# Tuning a minibinder against the nuclease YqgF

The target is the pre-16S rRNA-processing nuclease YqgF from Thermoprotei: MLSLEELVFKKGFLCYRVRKNRDIYTLSRILKSIGVRKFEITMKGNRKCIEIPSKILENNYNILLVRLYIISYILDAPFTLVVGVDPGQRNTGVAILVNNILAYSSIYHNYLSLGSLLSAIIRYISINRIIVKIGFTHSNAPITREIMRNLKQVLEKVRKIDYSIILVNEEDARKLMVETFLKKKKTNPHIISALKIALWQSWKDYRR

The starting design is a 74-residue minibinder: RRRRRSRIEFDNPDVLAAFLRSAARSGSRLRRRRGSRFDRRVLDSLRRALRGGNEGTRDRDVLYAAAAAFFQAL

Structure prediction before any mutation:
Amino acid sequence: MLSLEELVFKKGFLCYRVRKNRDIYTLSRILKSIGVRKFEITMKGNRKCIEIPSKILENNYNILLVRLYIISYILDAPFTLVVGVDPGQRNTGVAILVNNILAYSSIYHNYLSLGSLLSAIIRYISINRIIVKIGFTHSNAPITREIMRNLKQVLEKVRKIDYSIILVNEEDARKLMVETFLKKKKTNPHIISALKIALWQSWKDYRR
Amino acid sequence: RRRRRSRIEFDNPDVLAAFLRSAARSGSRLRRRRGSRFDRRVLDSLRRALRGGNEGTRDRDVLYAAAAAFFQAL
Repeated sequence: MLSLEELVFKKGFLCYRVRKNRDIYTLSRILKSIGVRKFEITMKGNRKCIEIPSKILENNYNILLVRLYIISYILDAPFTLVVGVDPGQRNTGVAILVNNILAYSSIYHNYLSLGSLLSAIIRYISINRIIVKIGFTHSNAPITREIMRNLKQVLEKVRKIDYSIILVNEEDARKLMVETFLKKKKTNPHIISALKIALWQSWKDYRR
Repeated sequence: RRRRRSRIEFDNPDVLAAFLRSAARSGSRLRRRRGSRFDRRVLDSLRRALRGGNEGTRDRDVLYAAAAAFFQAL
């Protein structure tokens, strides 16, 4: 599968427009961090450039939002997010895929932060569908229920988004090999687990 | 003309059964939070589904409906 870097490089040189002078530096830093190396940032012109709203750049999740904003522009259509969750009281792993491309991963020490993340995404990015896959065990059931309650509150505020929550057997998903999705040799085990959960094909996803 | 898909899905029957067992154990705390609207009918539905599931001959749709009702009540 193509990385975000490969998708952007196949489109070649991209022009971006911002409204504030300080946004030039902020966007430049973000673009470099996500692997976009050939770009122009302007405040002017009627050229065909991707306009990046200041609100996205000022958001706490600005790197992810810029990445998704660019993906949305390239796809020129709403898309599906697949979110893998490895619940834990102190460490909750999260992985977000778009078209089987790993767009984001993180560890949250407050498992309810996932709702804030998704709320930010649905506010600024045109999303058709969200699939949240949560690794389920009898020991993490209380945490999983709280995550589900929080996600329900966030996702049901938006009438246009189709969503589903899939509970996944964490032991089955653990059997997946995910090295081809990871660039780094050392990746936190909670992120690896979340990625495996996100990629685990239940027989309703892609079978048959 | 087709019913909307349930918002909650399960990888396999074992995960569904484990979720229902956990939901039944926690139901009294959820009753307090939601008052009588998350009351005995949801809990009885969960318990009935679990009894049928243990016998291995129940309709999977009954188990799924119980799980969906519990999720809706969250």

The site combines an exposed strand with a neighbouring helix. The binder's strand pairs with the backbone of target Ile165 and Leu167, while binder Ile8, Phe10, Val15, Phe19 and Phe71 cover a hydrophobic patch formed by those two residues, Phe136 and Met148. Around it lie the target's basic Arg145, Arg149 and Lys152, its acidic Asp162 and Asp172, and its C-terminal loop.

All structures and binding effects here are computed predictions, and none has been measured. Each design is compared with its parent, the best design so far. Mutations are always in the binder, and residues numbered above 74 belong to the target.

## 1. Glu9 to Arg, Asp14 to Arg

Changing both Glu9 and Asp14 to Arg is expected to reduce affinity. In the parent, Glu9 pairs with target Ile165 and Leu167 through its backbone, and Asp14 has no persistent partner. The mutant cannot be placed reliably, so the contacts do not reveal the cause. The starting design remains the parent.

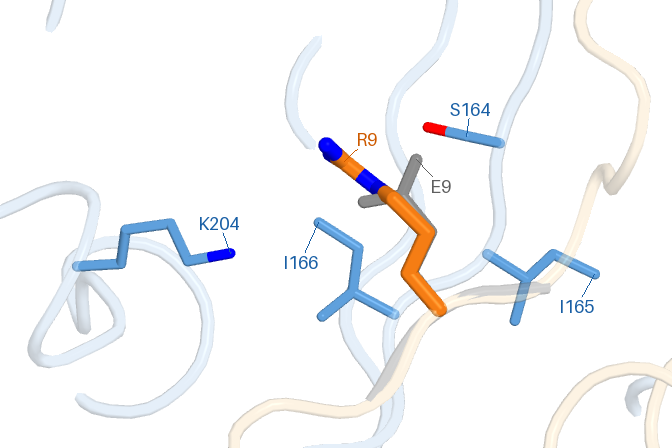
Glu9 to Arg, with the old side chain gray, the new one orange, and target Ser164, Ile165, Ile166 and Lys204 blue. Here and below, any dashes link polar atoms that lie close in one sampled model; only those that persist from model to model count as bonds in the text.

## 2. Asn12 to Ser, Asp14 to Arg, Ser26 to Asp

With Asn12 to Ser, Asp14 to Arg and Ser26 to Asp, the modelled interaction gets stronger. Ser26 only grazes target Arg145, whereas Asp26 rests against it and forms a salt bridge. Arg14 bridges to Asp172, binder Arg25 gains a hydrogen bond to His138, and position 12 stays peripheral. Complementing the charges around the patch plausibly helps, though no mutation is isolated. This design becomes the parent.

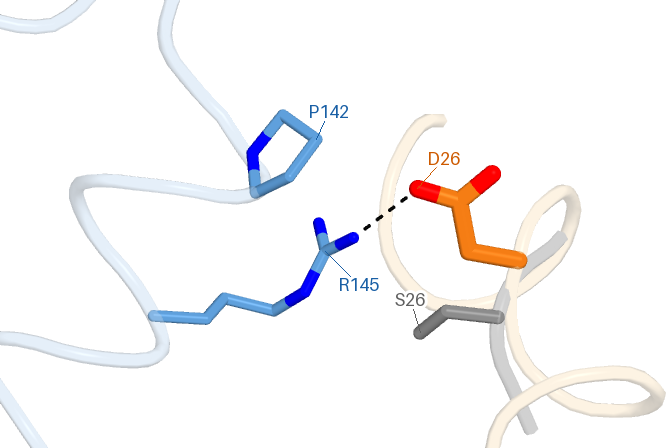
Ser26 to Asp beside target Pro142 and Arg145.

## 3. Glu9 to Ala, Asp11 to Glu, Phe19 to Val

Combining Glu9 to Ala, Asp11 to Glu and Phe19 to Val gives a far poorer predicted binder, with no dependable binding mode. The parent's Phe19 spans target Phe136, Met148 and Leu167, a space valine probably underfills. Lengthening Asp11 could also disturb its hydrogen bond to Trp200. None of the three is kept.

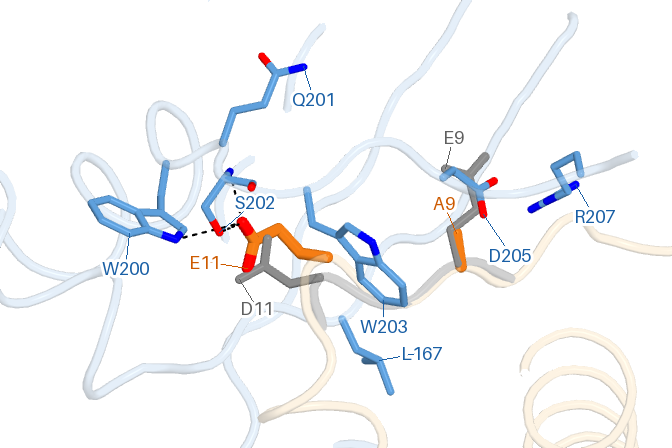
Asp11 to Glu and Glu9 to Ala, with target Leu167, Trp200, Ser202 and Asp205.

## 4. Arg34 to Asp, Arg60 to Leu

After Arg34 to Asp and Arg60 to Leu, predicted affinity is higher. Arg34 sits near target Arg149, so replacing it may relieve repulsion between an arginine-rich binder loop and a basic helix. Neither new side chain makes a lasting contact, but binder Arg31 gains a backbone hydrogen bond to Arg149 and Leu74 settles against Arg145. Both mutations carry forward.

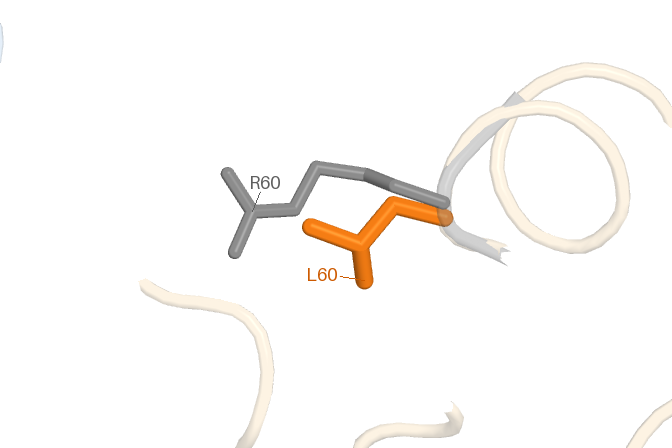
Arg60 to Leu, with no target residue near enough to be drawn.

## 5. Arg7 to Lys, Asp11 to Ala

Arg7 to Lys with Asp11 to Ala leaves predicted affinity about the same. Lys7 keeps the backbone bond to target Ile165, adds a salt bridge to Asp162 and leans on Tyr163. Ala11 gives up hydrogen bonds to Asn169 and Trp200, but still touches the tryptophan and removes a negative charge near Asp172. Gains and losses may cancel, and the parent stays.

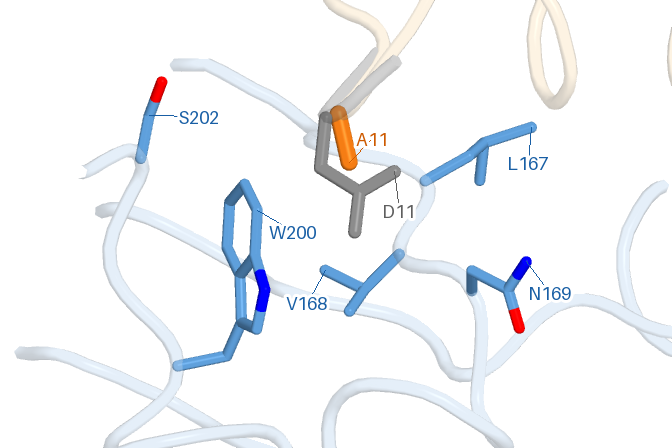
Asp11 to Ala among target Leu167, Val168, Asn169 and Trp200.

## 6. Arg7 to Lys, Glu9 to Arg

Pairing Arg7 to Lys with Glu9 to Arg makes little difference to the modelled interaction. Lys7 again reaches target Asp162, and Arg9 preserves the strand pairing, as expected of bonds made by the backbone. However, Arg9 approaches the like-charged Arg208, and binder Arg14 loses its bridge to Asp172. The parent is unchanged.

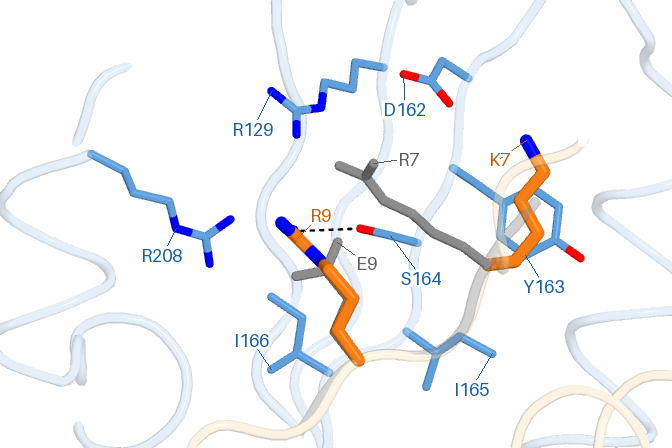
Glu9 to Arg and Arg7 to Lys, with target Asp162, Tyr163, Ile166 and Arg208.

## 7. Phe10 to Val, Asp26 to Ala, Arg33 to Phe, Ala73 to Val

Together, Phe10 to Val, Asp26 to Ala, Arg33 to Phe and Ala73 to Val are expected to reduce affinity sharply. They remove the ring lying on target Leu167 and the charges that pair with Arg145 and Glu156; Ala73 only skims Lys152. Any of these losses could matter, and the mutant's position is too uncertain to separate them. The design is dropped.

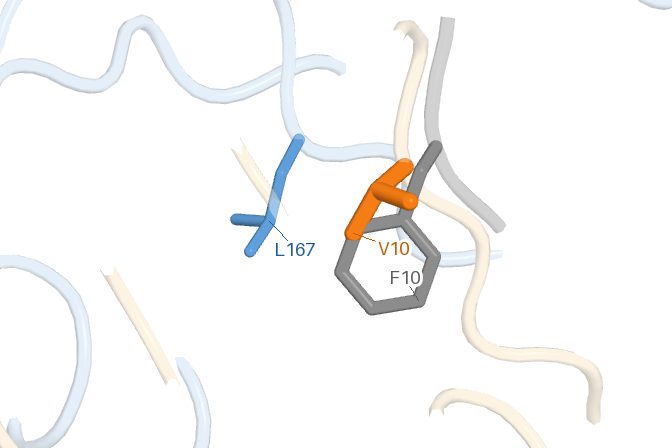
Phe10 to Val next to target Leu167.

## 8. Arg7 to Gln, Phe19 to Val

With Arg7 to Gln and Phe19 to Val, predicted affinity is much lower, and no convincing complex emerges. The parent's Arg7 holds target Ile165 through its backbone, which glutamine could also do. Suspicion therefore falls on losing the Phe19 ring from the hydrophobic patch, a change shared with design 3 though not tested alone. The parent stands.

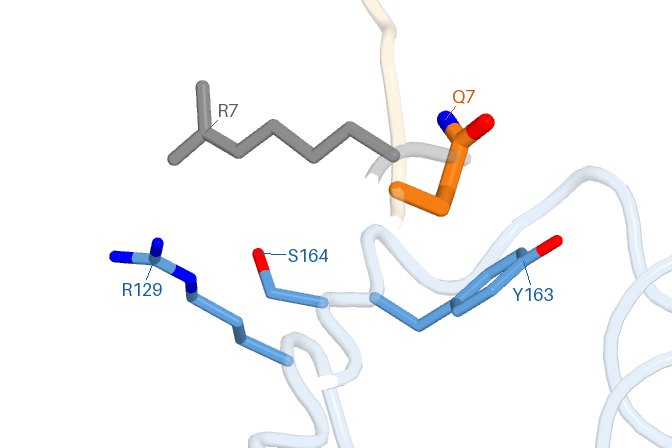
Arg7 to Gln near target Arg129, Tyr163 and Ser164.

## 9. Asp11 to Ala, Arg31 to Ala, Tyr64 to Phe

Asp11 to Ala, Arg31 to Ala and Tyr64 to Phe yield a poorer predicted binder, which is set aside. Ala11 retains only its backbone pairing with target Leu167, position 31 loses its bond to Arg149, and binder Arg14 parts from Asp172. Phe64 does pick up Tyr206. Since design 5 tolerates Ala11, the other mutations or the combination seem the likelier cause.

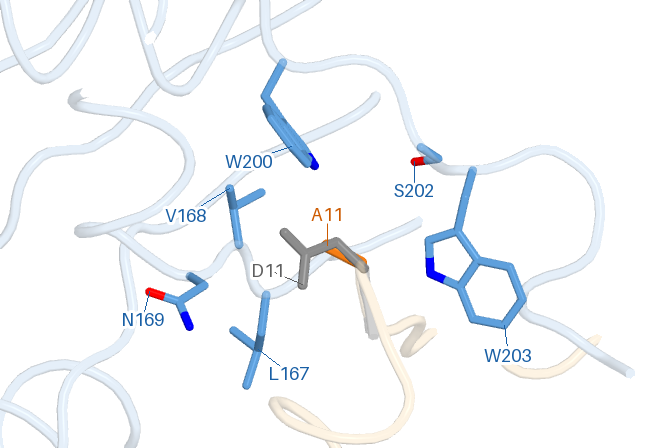
Asp11 to Ala, with target Leu167, Asn169, Trp200 and Trp203.

## 10. Arg4 to Phe, Phe70 to Tyr, Leu74 to Val

On changing Arg4 to Phe, Phe70 to Tyr and Leu74 to Val, the modelled interaction gets weaker. Leu74 lies along target Arg145 and Arg149 and bonds to Lys152 through its backbone, but the shorter valine hardly reaches this helix. Phe4 finds no partner, and Tyr70 stays on Arg145. Lost packing or the added hydroxyl may be responsible. The parent is retained.

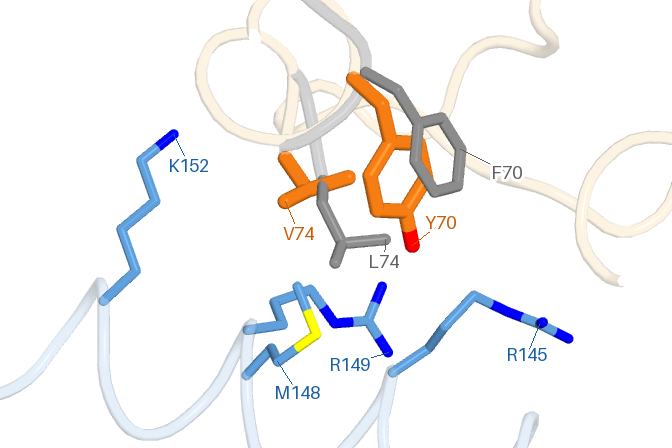
Leu74 to Val and Phe70 to Tyr, with target Arg145, Met148, Arg149 and Lys152.

## 11. Arg5 to Asp, Glu9 to Arg, Asp11 to Ser, Ala73 to Ser

Arg5 to Asp, Glu9 to Arg, Asp11 to Ser and Ala73 to Ser are expected to leave affinity essentially unchanged. The strand pairing survives, and Ser11 takes over the hydrogen bond to the backbone of target Asn169, suggesting that a small neutral residue suffices there. Positions 5 and 73 remain marginal, while binder Arg14 loses its salt bridge. Nothing carries forward.

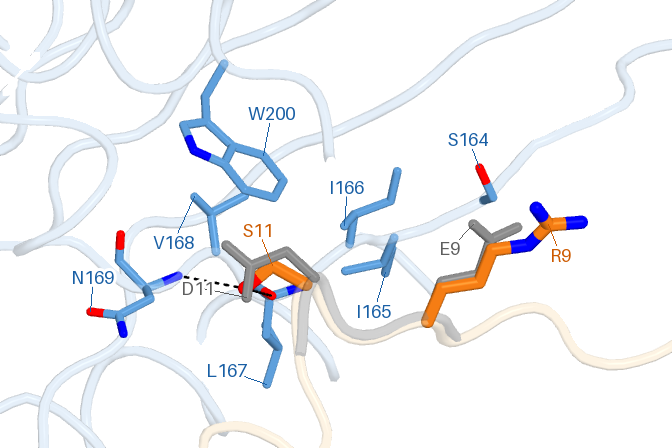
Asp11 to Ser and Glu9 to Arg, with target Ser164 through Asn169 and Trp200.

## 12. Glu9 to Lys, Phe10 to Glu, Val15 to Ile, Phe71 to His

After Glu9 to Lys, Phe10 to Glu, Val15 to Ile and Phe71 to His, predicted affinity is far lower. In the parent, Phe10 and Val15 both touch target Leu167, and Phe71 covers Met148 and Ile165. A carboxylate and a polar ring probably suit this greasy surface badly, although there is no trustworthy model of the mutant complex to check. The design is discarded.

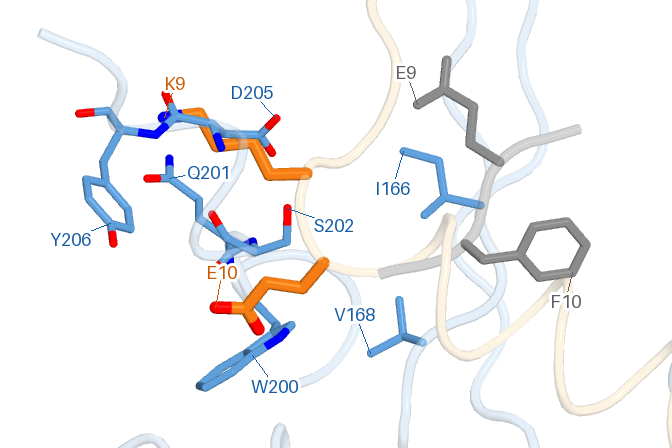
Glu9 to Lys and Phe10 to Glu, overlaid on the parent's pose, with target Ile166, Val168, Asp205 and Tyr206.

## 13. Ala18 to Leu, Arg31 to Tyr

Ala18 to Leu plus Arg31 to Tyr gives a comparable predicted binder. Leu18 extends beyond target Phe136 to Thr137 and His138, and Tyr31 keeps the backbone bond to Arg149. Extra contact at this edge apparently adds little, and the parent stays.

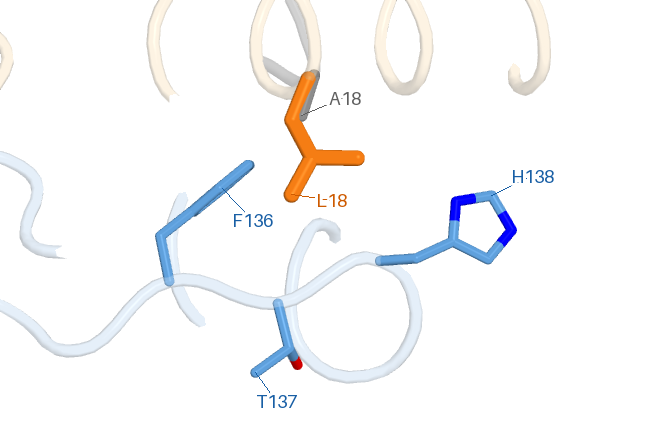
Ala18 to Leu beside target Phe136, Thr137 and His138.

## 14. Arg5 to Gln, Arg33 to Met, Phe71 to Thr

The mutations Arg5 to Gln, Arg33 to Met and Phe71 to Thr are expected to reduce affinity. Thr71 keeps the backbone bond to target Lys152 but loses the ring's packing against Met148, Lys152 and Ile165. Met33 trades a salt bridge with Glu156 for contact with Gln153, and position 5 stays free. The missing ring is the likeliest explanation, consistent with design 12. These mutations are not kept.

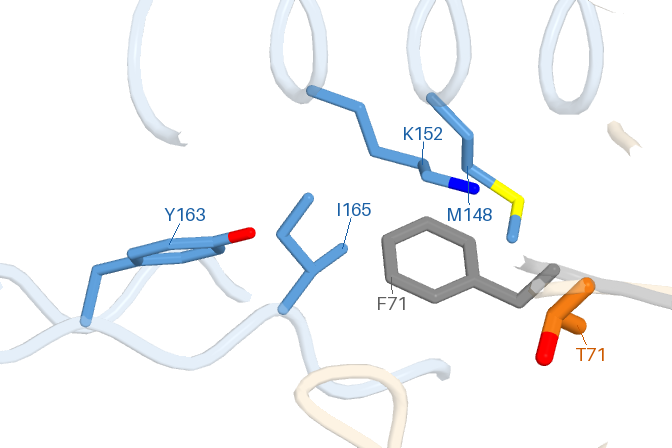
Phe71 to Thr among target Met148, Lys152, Tyr163 and Ile165.

## 15. Arg7 to Lys, Glu9 to Arg, Leu20 to Ala, Ser22 to Ala

With Arg7 to Lys, Glu9 to Arg, Leu20 to Ala and Ser22 to Ala, the design is a better predicted binder. Lys7 engages target Asp162 and Tyr163, and Arg9 now bridges to Asp205 despite lying near Arg129. Ala22 gives up a hydrogen bond to Arg145, and position 20 stays off the interface.

The first two mutations are neutral on this same parent in design 6, so one or both alanines seem to matter, perhaps by letting the binder's first helix settle differently. Their own contacts do not explain the gain. All four enter the new parent.

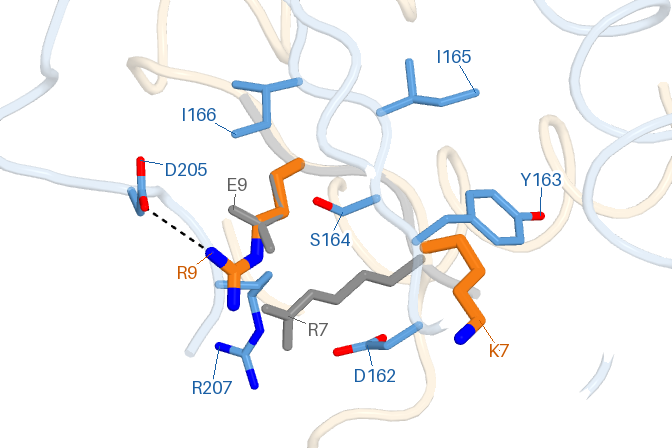
Glu9 to Arg and Arg7 to Lys, with target Asp162, Tyr163, Ile166 and Asp205.

## 16. Ala23 to Ser, Phe70 to Tyr

Ala23 to Ser and Phe70 to Tyr make the modelled interaction much weaker. Both positions keep their relationship to target Arg145, so the direct contacts say little. Elsewhere, binder Ile8 loses its packing against Met148 and Arg25 against His138. The added hydroxyls may be hard to accommodate, and Tyr70 also features in the decline of design 10. The parent stands.

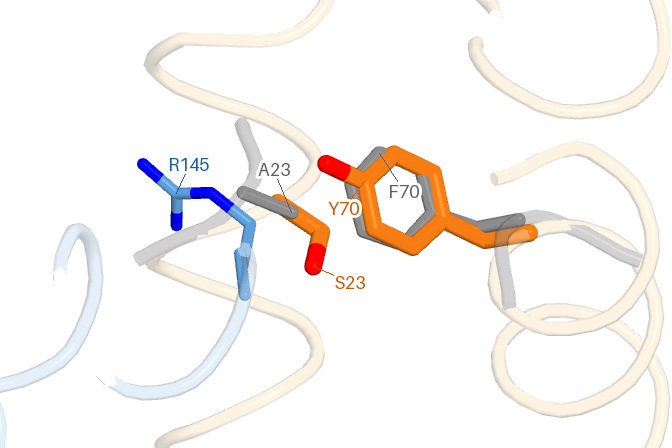
Phe70 to Tyr and Ala23 to Ser near target Arg145.

## 17. Arg9 to Phe, Leu30 to Met, Asp61 to Asn, Leu74 to Thr

Following Arg9 to Phe, Leu30 to Met, Asp61 to Asn and Leu74 to Thr, predicted affinity falls steeply. Phe9 keeps the strand pairing and adds packing, but cannot bridge to target Asp205. Asn61 loses the backbone bond to Tyr206. Met30 stays on Arg145, while Thr74 and binder Phe70 both come away from it. The cost may be spread over several sites, and the design is dropped.

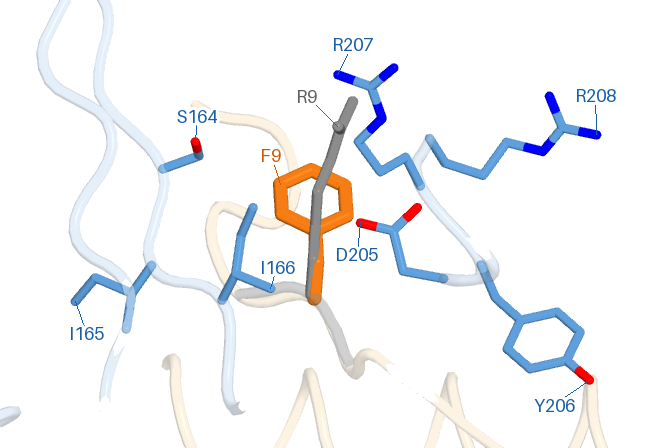
Arg9 to Phe, with target Ser164, Ile166, Asp205 and Arg207.

## 18. Asp11 to Ala, Arg25 to Glu

Asp11 to Ala and Arg25 to Glu have no clear effect on predicted affinity. Ala11 still contacts target Leu167 and Val168, and Glu25 still hydrogen-bonds to His138. Removing like charges near Asp172 and Arg145 may offset the lost hydrogen bonds at position 11 and packing at position 25. The parent is kept.

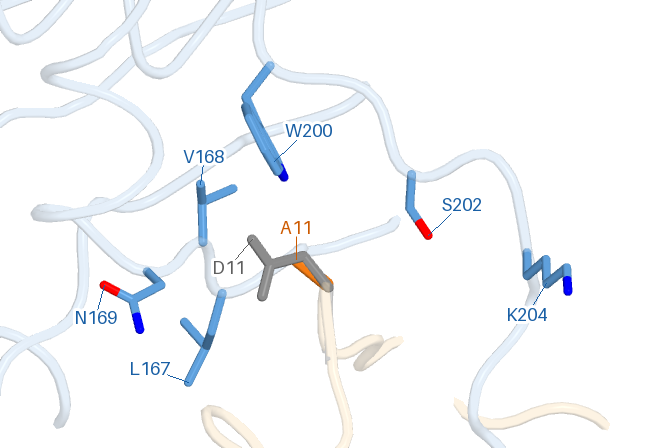
Asp11 to Ala near target Leu167, Val168, Trp200 and Ser202.

## The final design and what the target favors

Design 15 is the best overall and a far better predicted binder than the start: RRRRRSKIRFDSPRVLAAFARAAARDGSRLRRRDGSRFDRRVLDSLRRALRGGNEGTRDLDVLYAAAAAFFQAL

It combines the mutations of designs 2, 4 and 15. In its confidently modelled interface, binder Pro13, Leu16, Leu60 and Tyr64 also gather around target Tyr206.

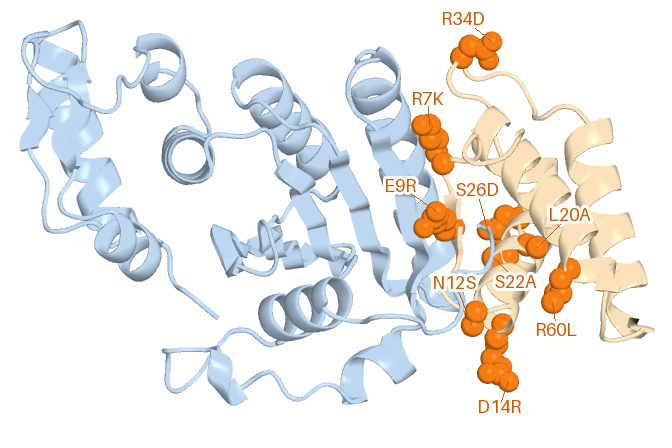
The final complex, with the target pale blue, the binder pale orange and side chains that differ from the start as orange spheres.

The predictions favor a binder that pairs its backbone at positions 7, 9 and 11 with target Ile165 and Leu167, and covers the adjoining hydrophobic patch with Phe10, Phe19 and Phe71, supported by Ile8 and Val15. Every design that shrinks one of those rings or makes it polar has lower predicted affinity, though always alongside other mutations.

Around that core, they favor complementary charge: Asp26 for target Arg145, Lys7 for Asp162, Arg9 for Asp205, and no arginine at position 34 beside Arg149. These gains come in combinations, the last including alanines at positions 20 and 22. Position 11 can accept small residues such as Asp, Ser or Ala. Near the target's basic helix, the models prefer nonpolar Ala23, Phe70 and Leu74, and argue against adding hydroxyls at those positions or shortening the leucine.